Substitutions in a nanobody directed at Gar1

The target is the H/ACA RNA-protein complex protein Gar1 from Nitrososphaerota.

Target sequence: MPKVTRRRYLLGTVYRSDEGKILVKASSIPNLGDKVLDNKLREIGYVSNVLGPASSPFVVVKLIKEIELPEGTELYGRR

Starting nanobody, numbered sequentially: QVQLVESGGGLVQAGGSLRLSCAASGRTFSIVIAGWFRQAPGKERESVAAIIWSSGSTHYADSVKGRFTISRDNSKNTVYLQMNSLKPEDTAVYYCAALVLDSADKGGLQLYWGQGTQVTVSS

Co-folded model of the target and the binder:
């Protein structure tokens, strides 16, 4: 197997956490369906919605497992 | 369930103004973010403006800065879009959208959309 390294980008920080979903104040504009990773590069969910203008996006992440993340936690996206 | 109803669209001459309203109704809900999107024929839907409900912080697409103003009335669960100095390029169906915590719904954060209101700017 060549590299297992996967490219990622800083998606943003947790703005609000609700059961099953997280609202992210985004630093980057993701595509719908982009995978979302925690700071240990574990897949936690995917981008289900993008709101707000390109200069100030807000992103809804639908979780694939039960986790709680504090406000301000950095999340990463991966295509 | 939350329902969003837009009003205020219509036909206006270039340089004119329109004010859109969007009233949210339903049982036990809290608006987190509200905004306006638009979709012109043959184009993808784009965000025009958004407002963070708790802080009142506003955010605009570059194409409308200085001409459009988003605002809210917390007591009426209503979001507004004041559109000034309208251009033919602003012709589109305008949609209200709101990200809501609906405590009667098990899904938590839910995105709701209005039916859309046509804005036509003639030259």
């Amino acid at each position: 197997m060549p590299k297992v390294t996967r490219r990622r980008y800083l998606l943003g920080t947790v703005y609000r956490s609700d059961e099953g979903k997280i609202l992210v104040k985004a630093s980057s504009i993701p595509n719908l369906g982009d995978k979302v990773l925690d700071n240990k590069l574990r897949e936690i969910g995917y981008v289900s919605n993008v709101l707000g203008p390109a200069s100030s996006p807000f992103v809804v992440v639908k979780l694939i497992k039960e986790i709680e993340l504090p406000e301000g936690t950095e999340l990463y996206g991966r295509r | 369930q939350v329902q969003l109803v837009e009003s205020g669209g219509g036909l206006v001459q270039a340089g004119g103004s329109l004010r859109l309203s969007c009233a949210a109704s339903g049982r036990t809900f809290s608006i987190v973010i509200a905004g306006w999107f638009r979709q012109a024929p043959g184009k993808e839907r784009e965000s025009v403006a958004a407002i963070i409900w708790s802080s009142g912080s506003t955010h605009y697409a570059d194409s409308v800065k200085g001409r459009f103003t988003i605002s809210r009335d917390n007591s009426k669960n209503t979001v507004y879009l004041q559109m000034n100095s309208l251009k033919p390029e602003d012709t589109a169906v305008y949609y209200c959208a709101a990200l809501v915590l609906d405590s009667a719904d098990k899904g938590g954060l839910q995105l709701y959309w209005g039916q859309g209101t046509q804005v036509t700017v003639s030259s």

All structures and binding changes here are computational predictions, not experimental observations.

What does I52F do in the binder's CDR2? It is computed to be strongly unfavorable, so the starting design remains the incumbent. I52 rests against the target's F58. Phenylalanine keeps that contact and reaches the target's Y15, while the binder's H59 also meets F58. These added contacts do not explain the loss.

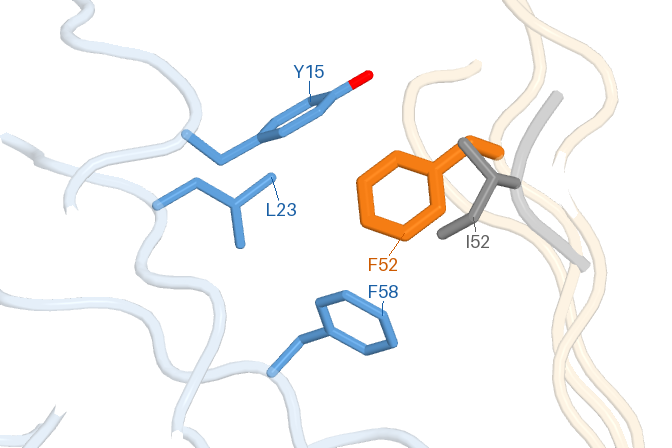
I52F beside target Y15, L23 and F58, with the old side chain gray, the new one orange and target residues blue. Here and below, any dashes link polar atoms that lie close in one sampled model; the discussion ignores those that don't recur across predictions.

How does A50D, also in CDR2, fare? The computed effect is very unfavorable, and the mutant cannot be placed reliably on the target. A50 only grazes the target's G52 and P53. Neither offers a countercharge, so aspartate may lose its surrounding water without compensation.

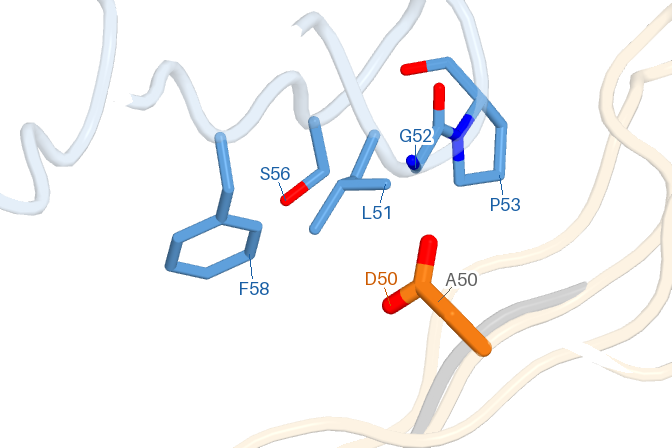
A50D laid onto the earlier pose, near target G52, P53 and F58.

What follows from L109F in CDR3? This substitution is computed to be favorable, and the mutant becomes the incumbent. Leucine touches the target's D18 and makes backbone hydrogen bonds to D18 and K21. Phenylalanine keeps the bond to K21 and lies against the target's R16, S17, D18, K21, I22 and L23. Its broad ring probably covers strand surface that leucine leaves unfilled.

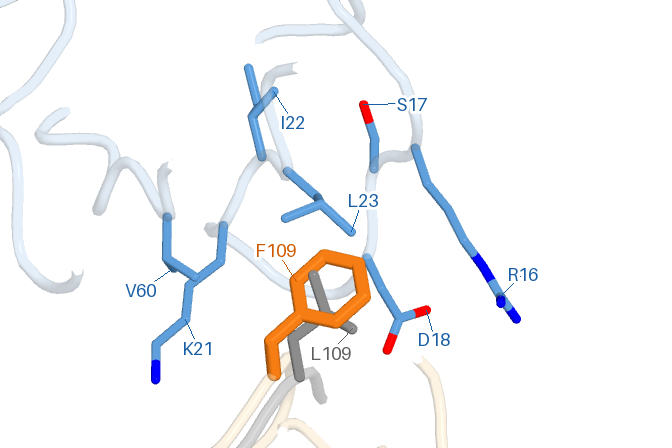
L109F among target R16, S17, D18, K21, I22 and L23.

What about L101F in the same loop? Here the computed change is sharply unfavorable. Both side chains touch the target's D18, so the ring gains no new partner. A larger nonpolar group may be a poor neighbor for that carboxylate.

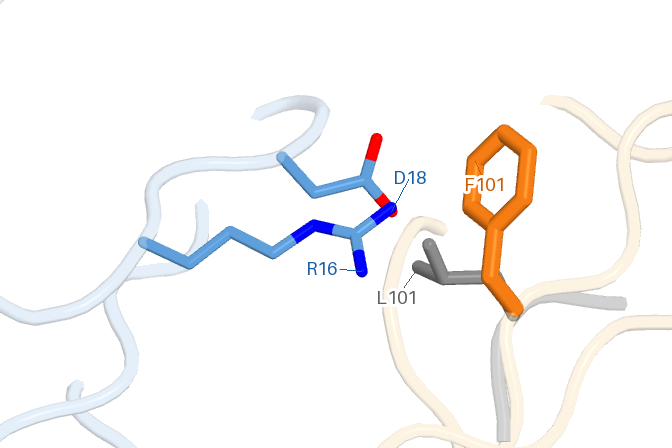
L101F beside target R16 and D18.

How does CDR1 respond to I33E? The mutant is computed to be much less favorable, with an uncertain binding mode. In the incumbent, I33 sits against the target's L23, L51 and F58. Burying glutamate's charge in this hydrophobic patch is the likely cost.

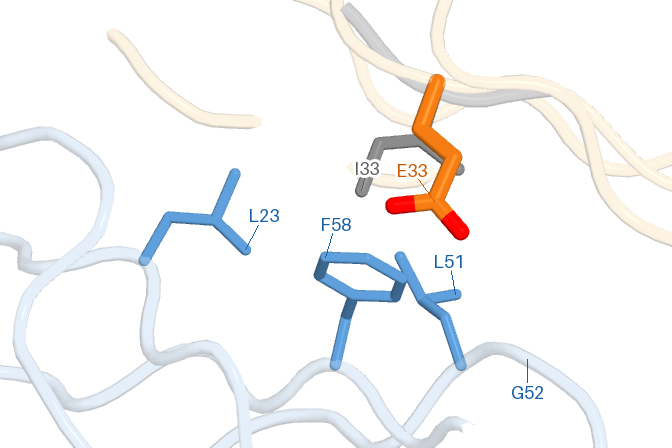
I33E laid onto the earlier pose, near target L23, L51 and F58.

What happens with G108R+F109T in CDR3? The pair is computed to be highly unfavorable and yields no dependable complex. G108 skims the target's D18, E19 and K21, while F109 covers the stretch from R16 to L23. Threonine is probably too small to replace the ring, and arginine may crowd the loop, but their effects cannot be separated.

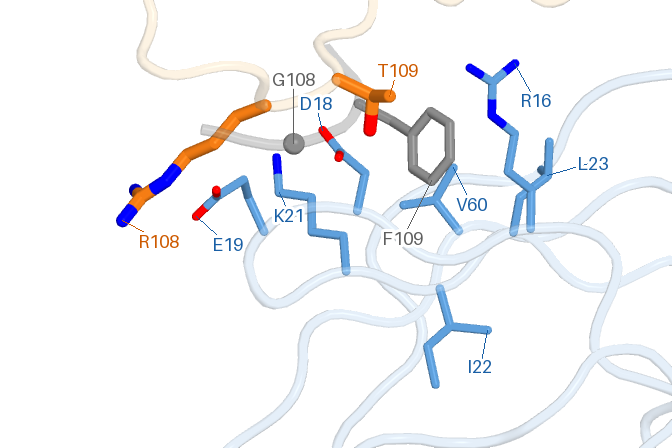
G108R+F109T laid onto the earlier pose, near target D18, E19, K21 and L23.

How does I52L+F109I compare with the incumbent? It is computed to be far less favorable. L52 keeps the target's F58 and adds Y15. I109 makes backbone hydrogen bonds to the target's D18 and K21, but otherwise touches only D18, much as the original leucine does. Losing the ring's coverage is a plausible cause, though I52L may contribute.

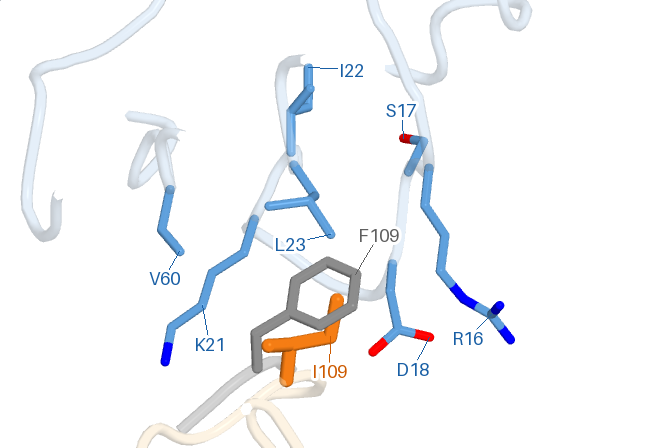
F109I among target R16, D18, K21 and L23.

What is the effect of L99F+L111D in CDR3? The computed outcome is heavily unfavorable, and the mutant's position is in doubt. L99 contacts the target's L23, L51 and V60, and L111 contacts its N49 and L51. A ring could overfill the first site, or a charge could disrupt the largely nonpolar second.

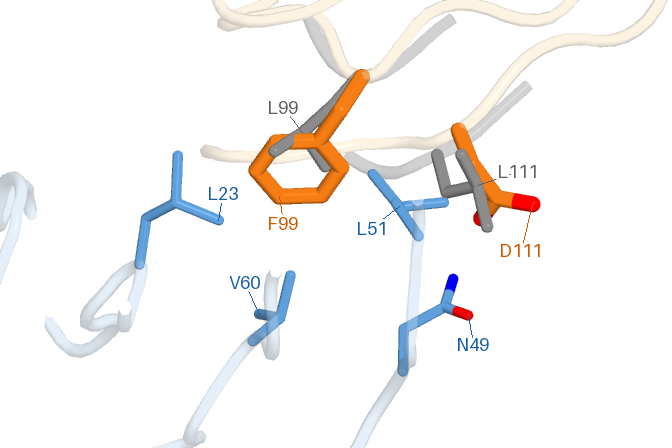
L99F+L111D near target L23, N49, L51 and V60.

Where does I52R+G107K leave the design? It is computed to be roughly neutral, and the incumbent stays. R52 retains contact with the target's F58 but brings a positive charge near its K25. In CDR3, G107 merely brushes the target's E19 and K21, whereas K107 makes a backbone hydrogen bond to K21. Repulsion and bonding may offset each other. Since long arginine is tolerated here, size alone seems not to explain I52F.

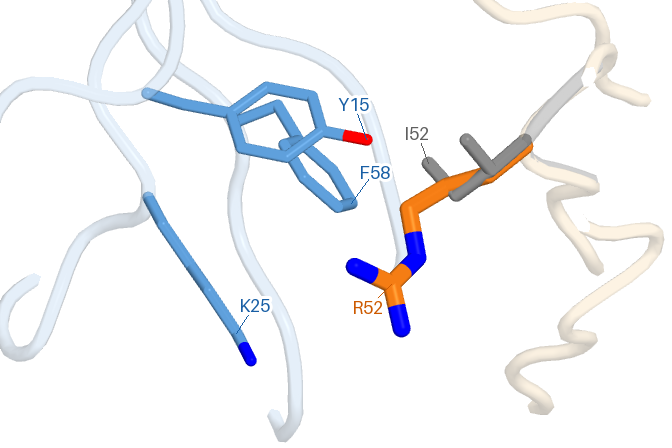
I52R beside target Y15, K25 and F58.

What comes of L99V+G107R? This mutant is computed to be markedly unfavorable. R107 makes a backbone hydrogen bond to the target's K21, and the binder's S54 gains a bond to the target's Y15. However, V99 keeps only the target's L51, giving up L23 and V60, and the binder's L111 loses L51. Thinner hydrophobic contact probably outweighs the new bonds, although neither substitution is tested alone.

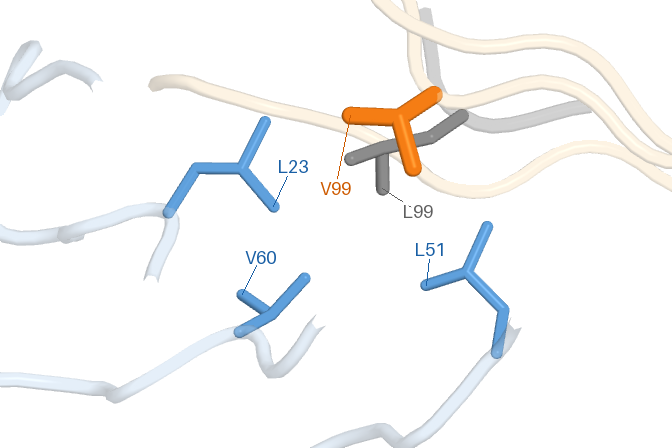
L99V beside target L23, L51 and V60.

How does F109K fare? It is computed to be strongly unfavorable, with no trustworthy placement. The ring it removes lies against the target's R16, S17, D18, K21, I22 and L23. Lysine might pair with D18, but it lacks a flat face and would bring positive charge near R16 and K21.

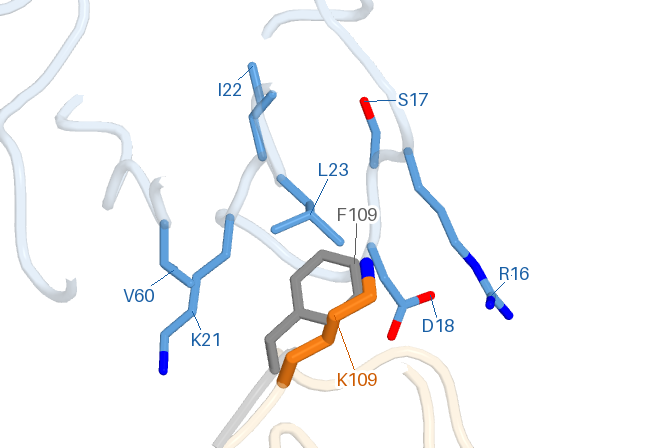
F109K laid onto the earlier pose, near target R16, D18, K21 and L23.

What does L101F+L111F produce? The computed result is very unfavorable, and the docking is uncertain. The replaced leucines touch the target's D18 (from 101) and its N49 and L51 (from 111). L101F already carries a large predicted penalty alone, so this mutant says little about phenylalanine at 111.

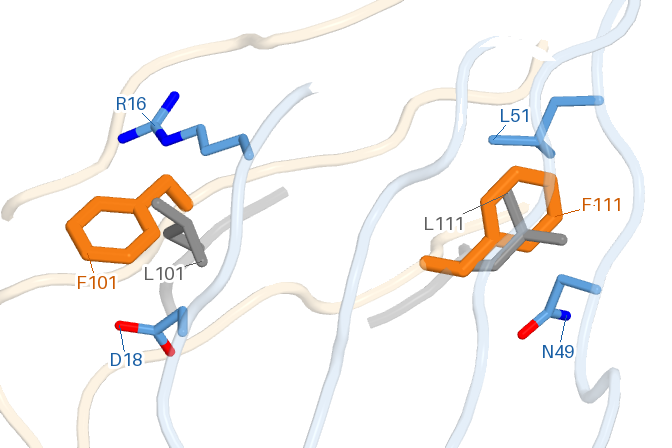
L101F+L111F near target R16, D18, N49 and L51.

What about L101S+G107S? The pair is computed to be favorable and becomes the incumbent, retaining F109. Where L101 simply leans on the target's D18, serine hydrogen-bonds to it. S107 turns glycine's glancing contact into a backbone hydrogen bond to the target's K21, and the binder's F109 regains its backbone bond to D18. A small hydroxyl plausibly suits the carboxylate better than leucine does. Still, neither serine can be credited alone, and the K21 bond also forms with lysine or arginine at 107.

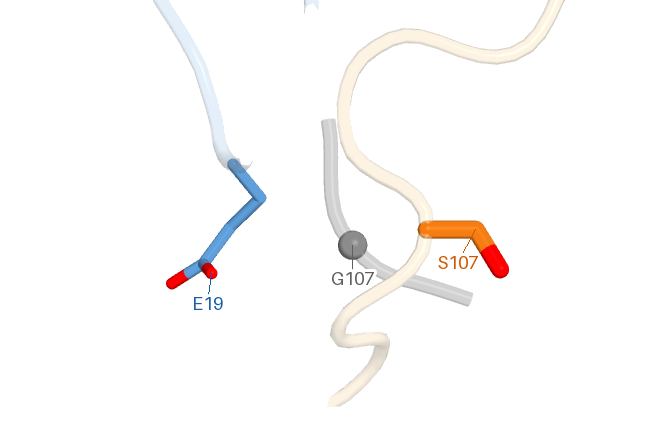
G107S beside target E19.

How does F109W compare? Tryptophan is computed to be far less favorable. It reaches the target's V60 but loses S17 and the backbone bond to D18. Elsewhere, the binder's I33 and L99 lose the target's L23, and framework residue F37 loses the target's L51. The larger ring seems to pry neighboring contacts apart.

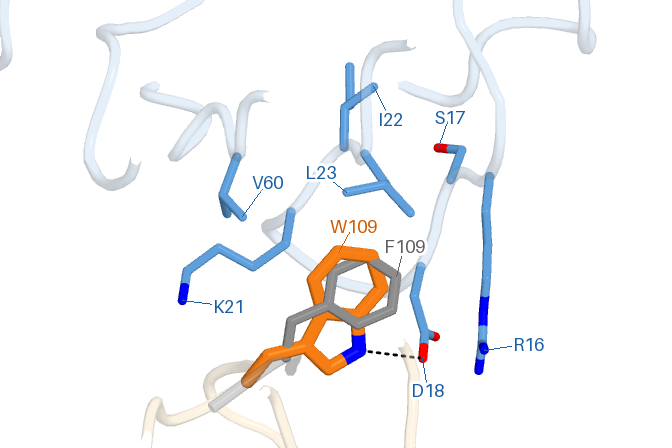
F109W among target R16, S17, D18, K21, L23 and V60.

What happens with L111H? The computed change is severely unfavorable, and the nanobody settles in a different position. Instead of meeting the target's N49 and L51, H111 forms a backbone hydrogen bond with its R6, and both touches and hydrogen-bonds to R8. The binder's F37 loses the target's L51, and its S47 loses a hydrogen bond to the backbone of target G52. This suggests that leucine helps anchor the original arrangement in a way the more polar histidine cannot.

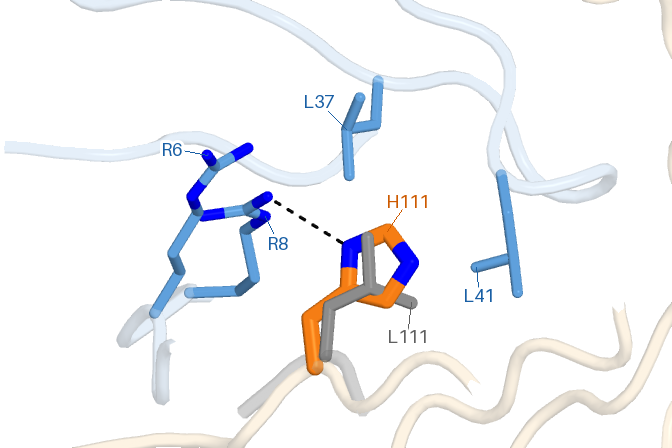
L111H near target R6 and R8, with the old binder laid onto the new pose.

What is the result of S107N+F109D? It is computed to be highly unfavorable, and no reliable complex emerges. In the incumbent, S107 bonds to the target's K21 through its backbone, while F109 supplies broad contact and backbone bonds to D18 and K21. Aspartate removes the ring and would put negative charge near the target's D18. That is the likelier problem, though asparagine's share is unknown.

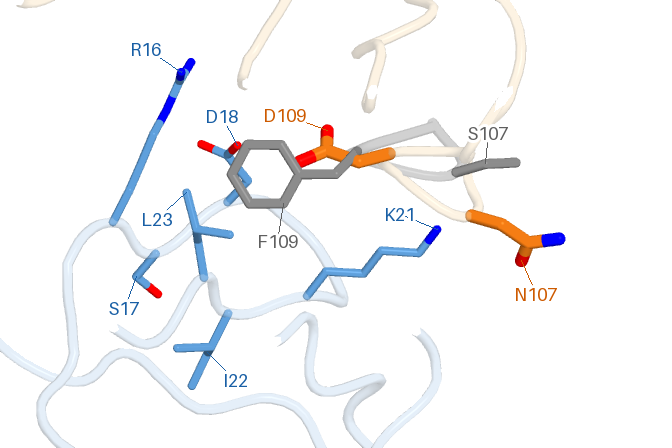
S107N+F109D near target R16, D18, K21 and L23.

What does G108H+Q110F do in CDR3? This mutant is computed to be much less favorable, and the binder moves. Originally, G108 has only slight contact with the target's D18, E19 and K21, and Q110 with K21. Now H108 meets the target's R7, and F110 its T5 and R7. The binder's I33 loses the target's L23, F37 loses L51, and S47 loses its bond to G52. Added bulk flanking F109 may prevent the loop from seating, but either substitution could be responsible.

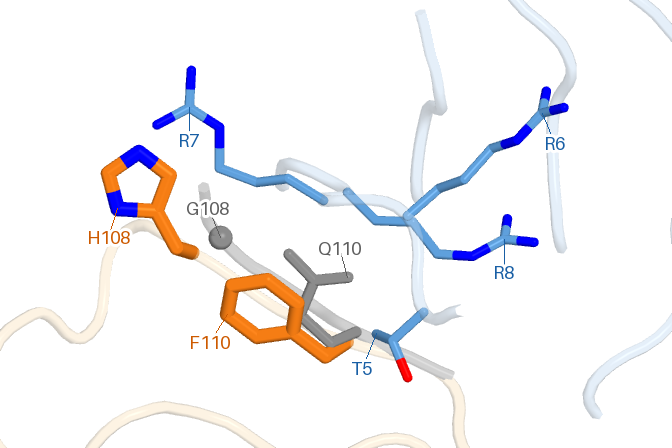
G108H+Q110F near target T5 and R7, with the old binder laid onto the new pose.

The best design overall is L101S+G107S+L109F. It is computed to be far more favorable than the starting nanobody, and its interface is predicted with confidence.

Final sequence: QVQLVESGGGLVQAGGSLRLSCAASGRTFSIVIAGWFRQAPGKERESVAAIIWSSGSTHYADSVKGRFTISRDNSKNTVYLQMNSLKPEDTAVYYCAALVSDSADKSGFQLYWGQGTQVTVSS

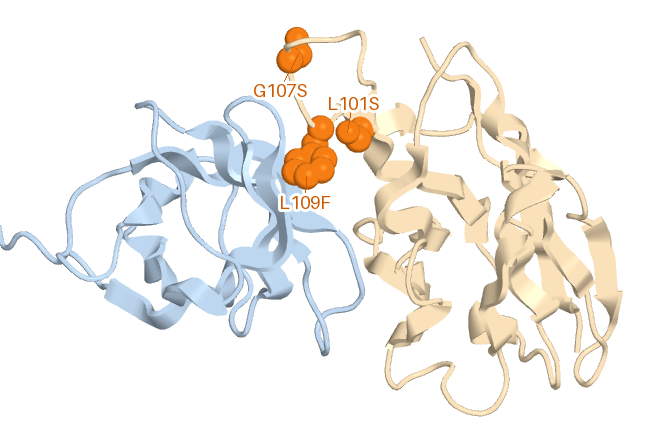
The final complex, with the target pale blue, the binder pale orange and side chains that differ from the start as orange spheres.

What, then, does Gar1 want from a binder? The predictions favor nonpolar cover for its L23, L51, F58 and V60, supplied by the binder's I33, F37, I52, L99 and L111. At binder position 109 they favor phenylalanine, which spreads across the target's strands more fully than leucine or isoleucine, without the disruption seen with tryptophan. Along the target's D18 and K21, they favor hydrogen bonds from a small polar residue at 101 and from the backbone at 107 and 109, with serines at 101 and 107 supported as a pair. The binder's S47, H59 and Y60 also bond to the target's G52, S56 and S55, and its V32 touches R16, though none of these is varied.

The predictions disfavor acidic residues at binder positions 33 and 50, lysine at 109, histidine at 111, and phenylalanine at 52 or 101. Less certainly, because the evidence comes from pairs, they argue against resizing L99 or adding bulk at 108 and 110. New contacts are a poor guide when they come at the expense of those around the target's L23 and L51.